# Nanobody variants against ubiquitin-conjugating enzyme E2 Z

Target, from an Opitutae bacterium (possibly a single domain): MSKNAAKRIMQKDMKVIQTMDLQDMGIHIEFNEENIQQAVAMIIGPKDSVYSNGVLFFKITFPNDYPFSPPKVSYISRGSNRIHPNLYTGYAKDNYLGKVCLSILGTWSGPSWTTIMDVSSVLISIQSLLDNNPLDHEPGFSGKITPTHTSYKKVVEYEKYKTLIIKNIFDIPEEFMCFKGLIEEHYDKCKHEISDSLKDKKNINVTTSVYRINSTLNYEYICNKLKI

Starting nanobody, 117 residues: QVQLQESGGGLVQAGGSLRLSCAASGSIFSNSLVGWYRQAPGKQRELVAVIFREFTSSADSVKGRFTISRDNAKNTVYLQMDSLRPEDTAVYYCNALVLGDDVPQYWGQGTQVTVSS

Modelled complex:
């Protein structure tokens, strides 16, 4: 059973990853050399999103009956505020592993996994969730422009700097150190854009009932940590 | 319900060219991972080329010979096939994975490409 899953990963998933040139899309995956049914992934936030230039980390476990069941994917949260309706906050008791909600993972309603899909479909789908209107993905909030949508977007933008940039670039978790070179190259390319995007940002307080957020968005702290 | 329709297949001599088209009944291709797959008799369906936003790529077996492209205004994706070989003989399928929280997948019915020696 696990021998068949490992064979499928080597014979299809790895070939499709090479064919798609995922690295050009800002999507990186590294399989565990001792157990290729375990992998880590890094996704760069798309430039036309509130997540732009942020670094997101994921853990992937392939079930023994893969590809008849989808991979299990966990988000590595680095803060207490949820940054996307589909990427749950993980806590210390759960090793900071957060749920990833997608229909093809069986963690969201909608079309199910199919055996012709592979891990690249999953990673591209996750990246596609990272857009400029994150609260639109929460049931009951789609297609609306409310003060809650605006306030939550401000929280997400702050968490991008605090966790997806400061923590994930400068305090890389041990399991993701395989990406260190890529992360350094990424920051070297975008550090001036990041600095420019912080001009005139000021500390504000934000309260939103969605996810019970009451936070100070401390941009003075962000600038001090980034030496701006 | 979105439907995909392939066209442009046929019989061609080795060394020739064909252009396949995949037309969608709705405006989905700007937000989709779109692939061309092929299936030869007795073989499994395999990915030939893929397009997602500005990124395109093709399988090693067809690299340099096949080119995928997209026209979002016409809701159409193309596969330009040059320097065709008898081993390219297959049914070619268009596939679209529409991105979002739910991820619907659509397949066309396929178009036959036959390359004679």
């Amino acid at each position: 059973m696990s021998k068949n899953a490992a064979k499928r990963i080597m014979q299809k998933d790895m070939k499709v990853i090479q064919t798609m040139d995922l690295q050009d899309m800002g999507i990186h995956i590294e399989f565990n050399e001792e157990n290729i049914q375990q992998a880590v992934a890094m996704i760069i936030g798309p430039k036309d999103s509130v997540y732009s230039n942020g670094v997101l980390f994921f853990k992937i476990t392939f079930p023994n009956d893969y590809p008849f069941s989808p991979p299990k994917v966990s988000y590595i949260s680095r803060g207490s505020n949820r940054i996307h309706p589909n990427l749950y906050t993980g806590y210390a008791k759960d090793n900071y592993l957060g749920k990833v909600c997608l229909s093809i993972l069986g963690t969201w309603s909608g079309p199910s996994w199919t055996t012709i899909m592979d891990v690249s479909s999953v990673l591209i789908s996750i990246q596609s969730l990272l857009d400029n209107n994150p609260l639109d993905h929460e049931p009951g909030f789609s297609g609306k422009i409310t003060p809650t949508h605006t306030s939550y977007k401000k929280v997400v933008e702050y968490e991008k700097y605090k966790t997806l940039i400061i923590k994930n670039i400068f305090d890389i978790p041990e399991e993701f150190m395989c990406f260190k070179g890529l992360i350094e190259e990424h920051y070297d390319k975008c550090k001036h854009e990041i600095s420019d995007s912080l001009k005139d940002k000021k500390n504000i307080n934000v309260t939103t009932s969605v996810y019970r957020i009451n936070s100070t968005l401390n941009y003075e702290y962000i600038c001090n940590k980034l030496k701006i | 319900q979105v439907q995909l329709q392939e066209s442009g297949g046929g019989l061609v001599q080795a060394g020739g060219s064909l252009r396949l088209s995949c037309a969608a009944s709705g405006s989905i291709f700007s937000n989709s991972l779109v692939g061309w797959y092929r299936q030869a008799p007795g073989k499994q369906r395999e990915l030939v080329a893929v397009i997602f936003r500005e990124f395109t790529s093709s399988a090693d077996s067809v690299k340099g010979r096949f080119t995928i492209s997209r026209d979002n205004a016409k809701n159409t994706v193309y596969l330009q096939m040059d320097s065709l070989r008898p081993e390219d003989t297959a049914v070619y399928y268009c596939n679209a994975l529409v991105l979002g929280d739910d991820v619907p997948q659509y397949w066309g019915q396929g178009t036959q490409v036959t390359v004679s020696s």

Numbering runs sequentially along each chain, with no antibody scheme. All structures and binding outcomes here are computed predictions, untested by experiment.

The site is largely helical. Target Met20, Met25 and Ile124 form a hydrophobic patch, edged by acidic Asp21 and Asp24, that meets the binder's CDR1 and CDR2. CDR3 runs past target Ser121, Ser125 and Ser128 and reaches Asn86, Ser103, Trp108 and His137.

## Step 1: F55H

Binder Phe55, in CDR2, rests against target Asp24 and Met25. The F55H variant gains predicted affinity and becomes the current lead.

His55 keeps both neighbours, touches target Asp21, and hydrogen-bonds to Asp24 and the Met20 backbone, although binder Ser57 loses its bond to Asp21. A polar ring probably suits this acidic edge better than a hydrocarbon one.

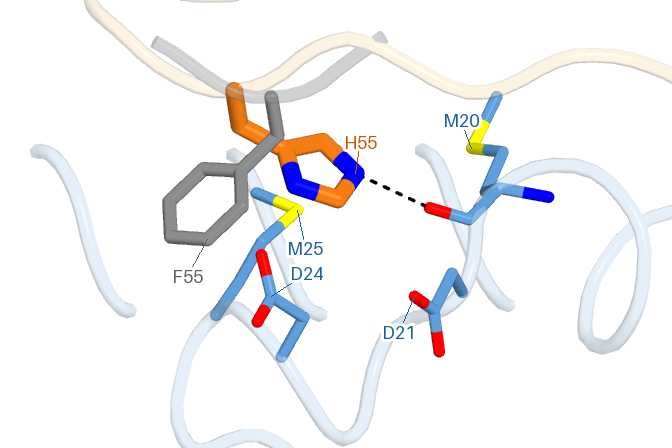
F55H, with the old side chain in gray, the new one in orange, and target Met20, Asp21, Asp24 and Met25 in blue. These views use one predicted model apiece and draw its polar contacts as dashes; only those that persist from model to model count as bonds in the text.

## Step 2: H55E

Glutamate replaces binder His55, which bonds to target Asp24 and the Met20 backbone. With H55E, modelled binding gets far worse than the current lead's.

No reliable placement of the binder emerges. Repulsion from target Asp21 and Asp24 is a likely cause.

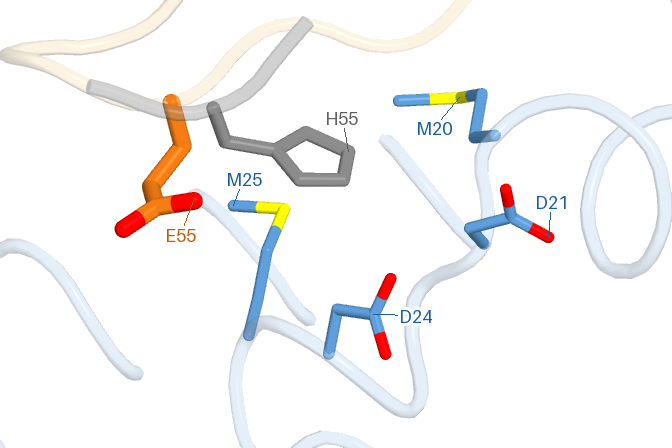
H55E beside target Met20, Asp21, Asp24 and Met25.

## Step 3: H55N

Asparagine replaces the same histidine, whose ring lies against target Asp21, Asp24 and Met25. Once H55N is made, the binder is expected to grip more loosely than the current lead.

Asn55 touches target Met20 and bonds to the backbones of Met20 and Asp21, while binder Leu97 picks up target Met117. These gains apparently do not make up for losing contact with Asp24 and Met25.

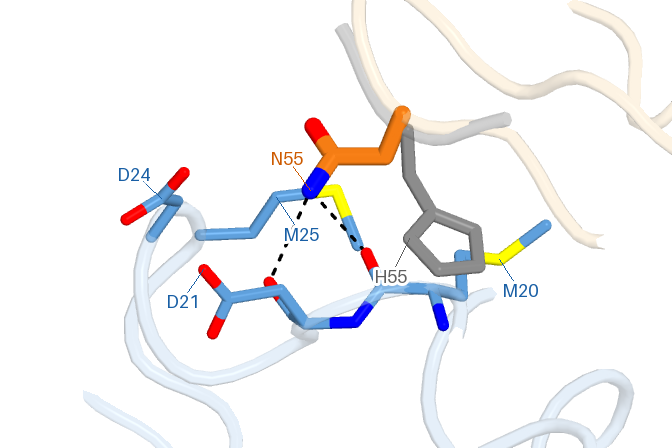
H55N near target Met20, Asp21, Asp24 and Met25, with the old binder laid onto the new pose.

## Step 4: D101Y

Binder Asp101, in CDR3, hydrogen-bonds to target Asn86 and His137, pairs backbone to backbone with Ser103, and leans on Trp108. The D101Y variant loses a great deal of predicted affinity.

Tyr101 only grazes target Leu129 and His137, the binder shifts, and its Asp102 leaves target Pro111. The ring is probably too large for this polar niche.

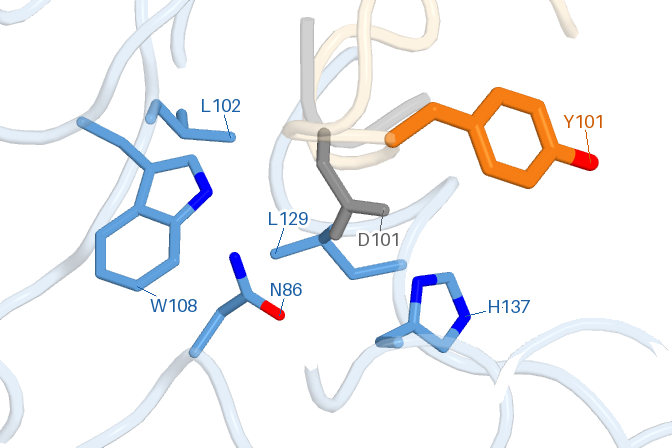
D101Y among target Asn86, Leu102, Trp108, Leu129 and His137.

## Step 5: L33M

Binder Leu33, in CDR1, sits against target Met20 and Ile124. With L33M, computed binding gets worse.

Met33 has the same partners, but binder Leu99 loses target Ser125. The contacts explain little, though flexible methionine may fit less snugly than branched leucine.

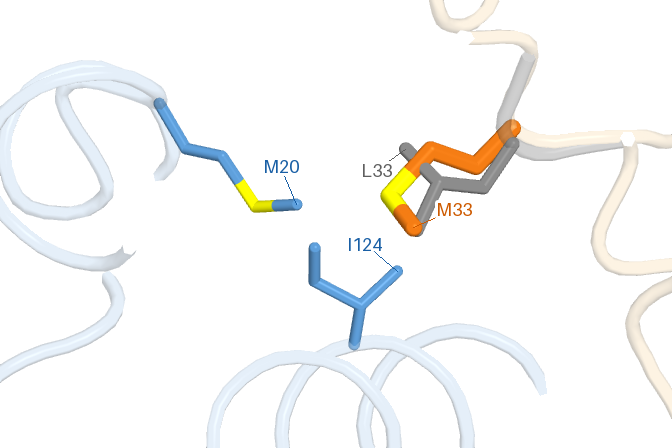
L33M with target Met20 and Ile124.

## Step 6: L99Y

In the current lead, CDR3 residue Leu99 lies along target Ser125 and Ser128. Once L99Y is made, the predicted grip is far looser.

The binder's position becomes uncertain. These small serines probably let the helix approach closely, leaving too little room for tyrosine.

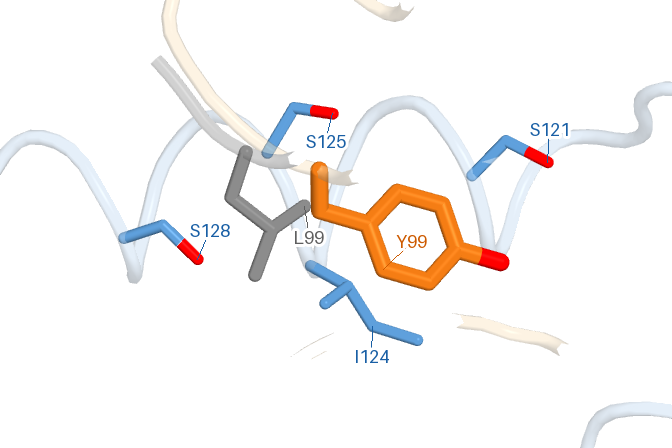
L99Y beside target Ser121, Ile124, Ser125 and Ser128.

## Step 7: V103F

Binder Val103, in CDR3, touches target Ile104 and bonds through its backbone to target Ser103. The V103F variant suffers a large drop in predicted affinity.

There is no trustworthy bound arrangement to inspect. A phenyl ring may push the loop beyond the reach of its backbone bond.

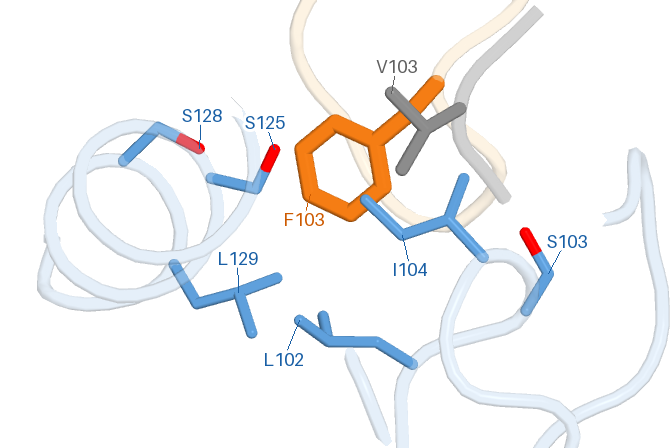
V103F near target Leu102, Ser103, Ile104, Ser125, Ser128 and Leu129.

## Step 8: Q105S

Binder Gln105, late in CDR3, hydrogen-bonds to target Thr114 and rests on Met117. With Q105S, modelled binding gets much worse.

The binder docks differently, with Ser105 just brushing target Thr19. Serine is presumably too short to reach the partners that help orient the loop.

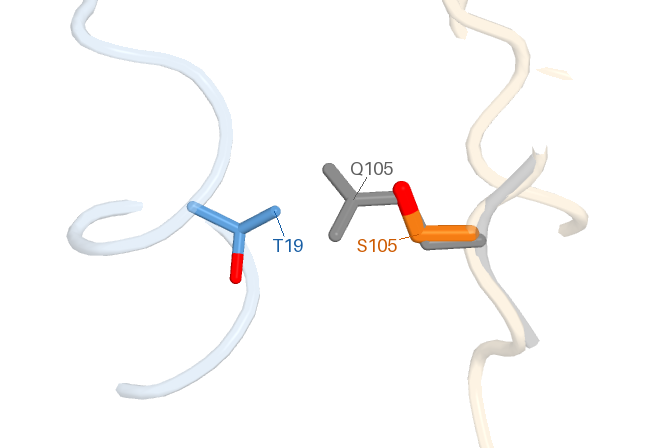
Q105S and target Thr19, with the old binder laid onto the new pose.

## Step 9: S57D

Binder Ser57, in CDR2, bonds to the backbone of target Thr19 and touches Met20. After S57D, the binder is expected to hold far more loosely than the current lead.

It finds no dependable orientation. Aspartate lacks serine's hydroxyl donor and brings negative charge near target Asp21, and either could be responsible.

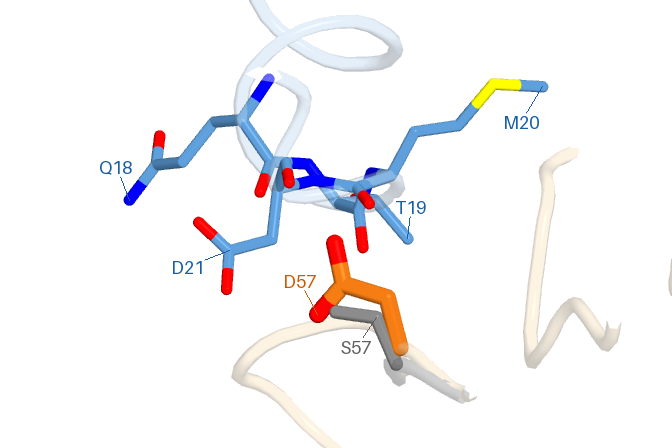
S57D near target Gln18, Thr19, Met20 and Asp21, with the variant laid onto the earlier design's pose.

## Step 10: L33Y

Tyrosine replaces binder Leu33 against target Met20 and Ile124. The L33Y variant loses predicted affinity.

Tyr33 keeps both partners and adds target Ser121, so the contacts alone do not explain the loss. Taken with methionine, it suggests that leucine's compact shape suits this patch better than extra reach does.

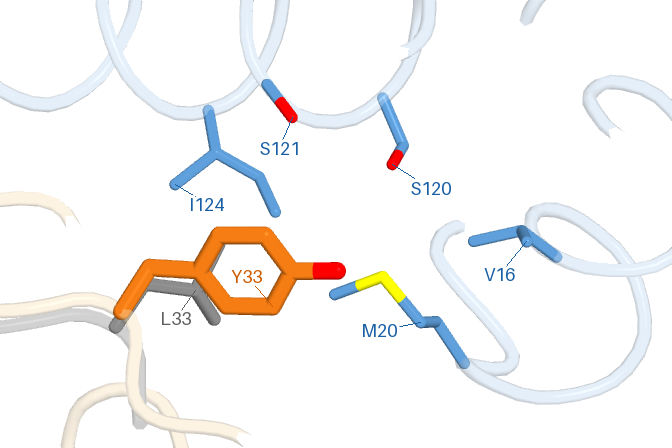
L33Y among target Val16, Met20, Ser120, Ser121 and Ile124.

## Step 11: F52Y

Binder Phe52, in CDR2, lies against target Met25 and Ile124. With F52Y, computed binding gets better, and the replacement joins His55 in the current lead.

Tyr52 touches the same residues. Elsewhere, binder Arg45 meets target Ile116, and binder Arg53 forms a salt bridge with target Asp48. The hydroxyl has no evident target partner, so the benefit may come from a small adjustment in how the binder sits.

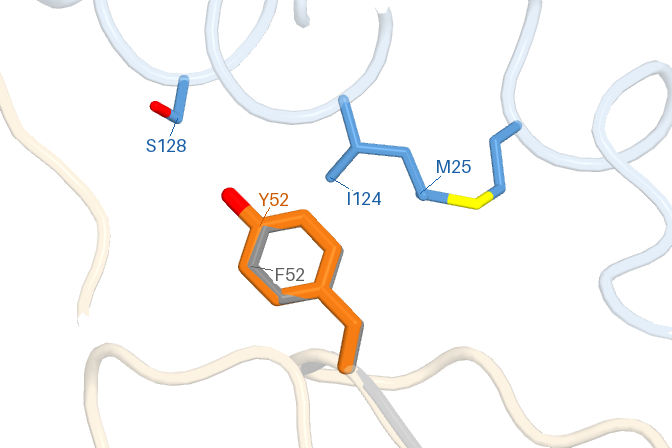
F52Y beside target Met25, Ile124 and Ser128.

## Step 12: V103Y

Tyrosine replaces binder Val103, the partner of target Ser103 and Ile104. Once V103Y is made, the modelled grip is far looser than the current lead's.

Tyr103 lies against target Leu102 and Ser125 instead. Binder Asp101 loses its bonds to target Asn86 and Ser103, and binder Arg45 leaves target Ile116. As with phenylalanine, bulk here seems to pry the neighbouring loop out of place.

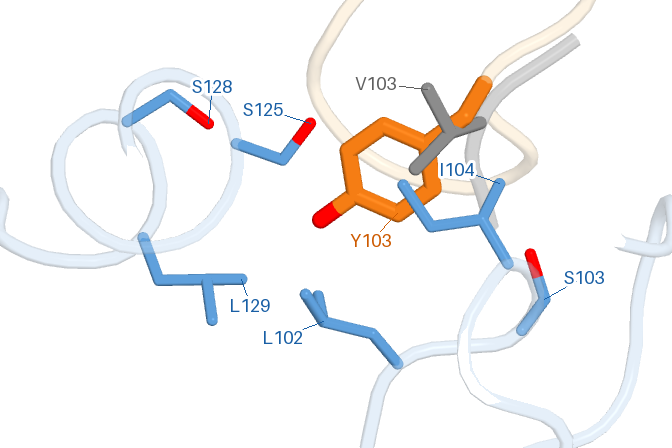
V103Y near target Leu102, Ser103, Ile104, Ser125, Ser128 and Leu129.

## Step 13: Y52R

Binder Tyr52 rests on target Met25 and Ile124. The Y52R variant gains predicted affinity and becomes the current lead, with His55 retained.

Arg52 gives up Met25, keeps Ile124 and hydrogen-bonds to target Gln127. Binder Leu99 trades target Ser125 for Ile124, and binder Arg45 loses target Ile116. Arginine's long stem probably preserves hydrophobic contact while its tip reaches a polar partner that neither ring engages.

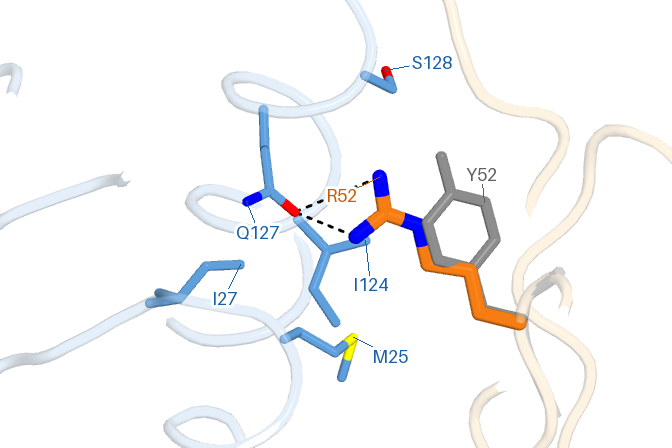
Y52R among target Met25, Ile27, Ile124, Gln127 and Ser128.

## Step 14: G100D

Binder Gly100, in CDR3, only skims target Leu102, Ser128 and Leu129. With G100D, predicted binding gets far worse.

The binder adopts another orientation, in which Asp100 has no consistent target partner. The loop may need glycine's small size or backbone freedom, so light contact need not mean spare room.

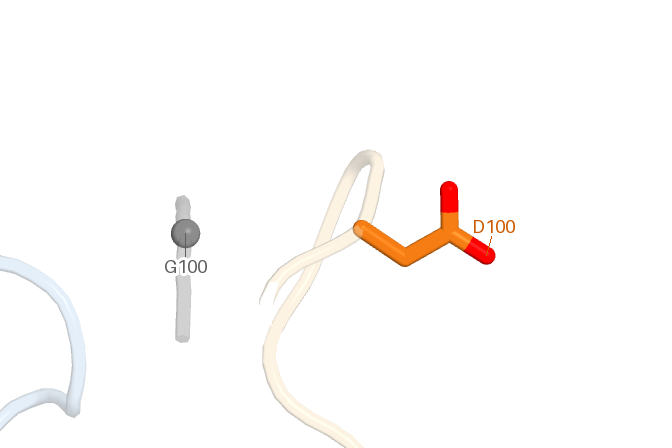
G100D, with the old binder laid onto the new pose and no target residue close enough to draw.

## Step 15: D101T

Threonine replaces binder Asp101, which engages target Asn86, Ser103, Trp108 and His137. Once D101T is made, the binder is expected to grip about as tightly as the current lead, which keeps Asp101.

Thr101 loses His137 but retains the Asn86 bond, the backbone pairing with Ser103 and the contact with Trp108. Neither the charge nor the His137 bond appears essential.

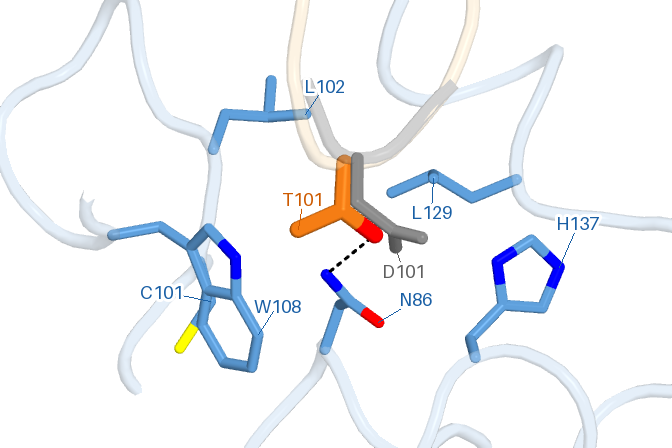
D101T among target Asn86, Cys101, Leu102, Trp108, Leu129 and His137.

## Step 16: D101N

Binder Asp101, bonded to target Asn86, Ser103 and His137, becomes its neutral amide. The D101N variant roughly keeps its predicted affinity and is not carried forward.

Asn101 preserves those bonds and adds one to the His137 backbone, while binder Glu46 forms a salt bridge with target Lys15. The additions bring no clear benefit. Being small and polar seems to be enough here.

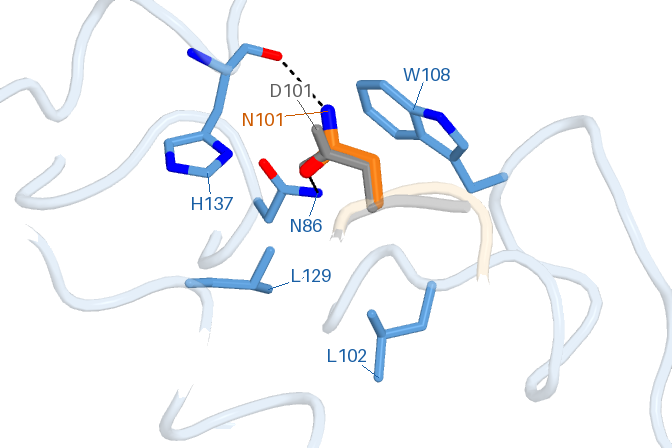
D101N among target Asn86, Leu102, Trp108, Leu129 and His137.

## Step 17: H55G

Glycine removes the side chain of binder His55, which contacts target Met20, Asp21, Asp24 and Met25. With H55G, computed binding gets far worse.

Gly55 makes no lasting contact and the binder shifts. Its Arg52, Arg53 and Ser57 lose their contacts with target Ile124, Asp48 and Met20, respectively. The ring likely helps seat all of CDR2.

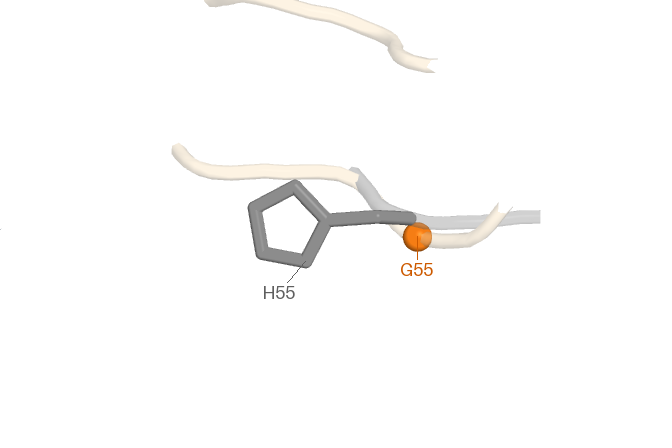
H55G, with the old binder laid onto the new pose and no target residue near enough to show.

## The final lead and what the target favors

The best design comes from step 13 and carries His55 and Arg52 in place of the starting phenylalanines. It is predicted to bind far better than the start, with a confidently modelled interface.

Final sequence: QVQLQESGGGLVQAGGSLRLSCAASGSIFSNSLVGWYRQAPGKQRELVAVIRREHTSSADSVKGRFTISRDNAKNTVYLQMDSLRPEDTAVYYCNALVLGDDVPQYWGQGTQVTVSS

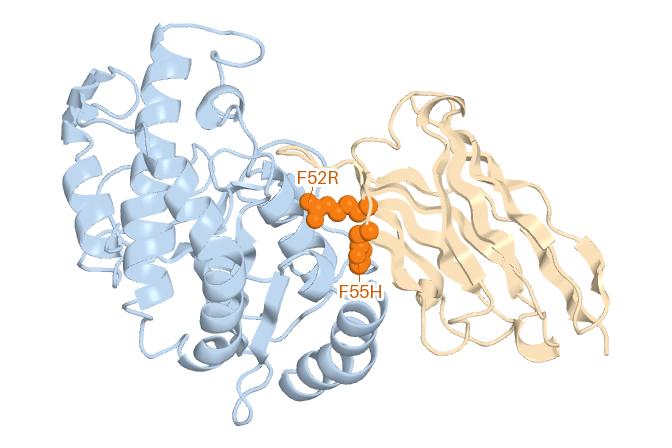
The whole final complex, with the target in pale blue, the binder in pale orange, and the changed side chains Arg52 and His55 as orange spheres.

The predictions favor a hydrophobic centre with polar contacts around it. Binder Leu33, Leu47 and Val50 cover target Met20, and leucine does better at 33 than methionine or tyrosine. At the acidic edge, they favor a hydrogen-bonding ring at binder position 55 and serine at 57, with no acid at either. Position 52 does best with arginine, which spans target Ile124 and Gln127, while binder Arg53 pairs with target Asp48.

In the binder's CDR3, the predictions favor keeping Leu99, Gly100 and Val103, along with Gln105 for its reach to target Thr114. Position 101 accepts aspartate, asparagine or threonine, all small polar residues that maintain the bonds to target Asn86 and Ser103. The replacements to avoid are aromatic rings at 99, 101 or 103, aspartate at 100, and shortened side chains at 55 or 105.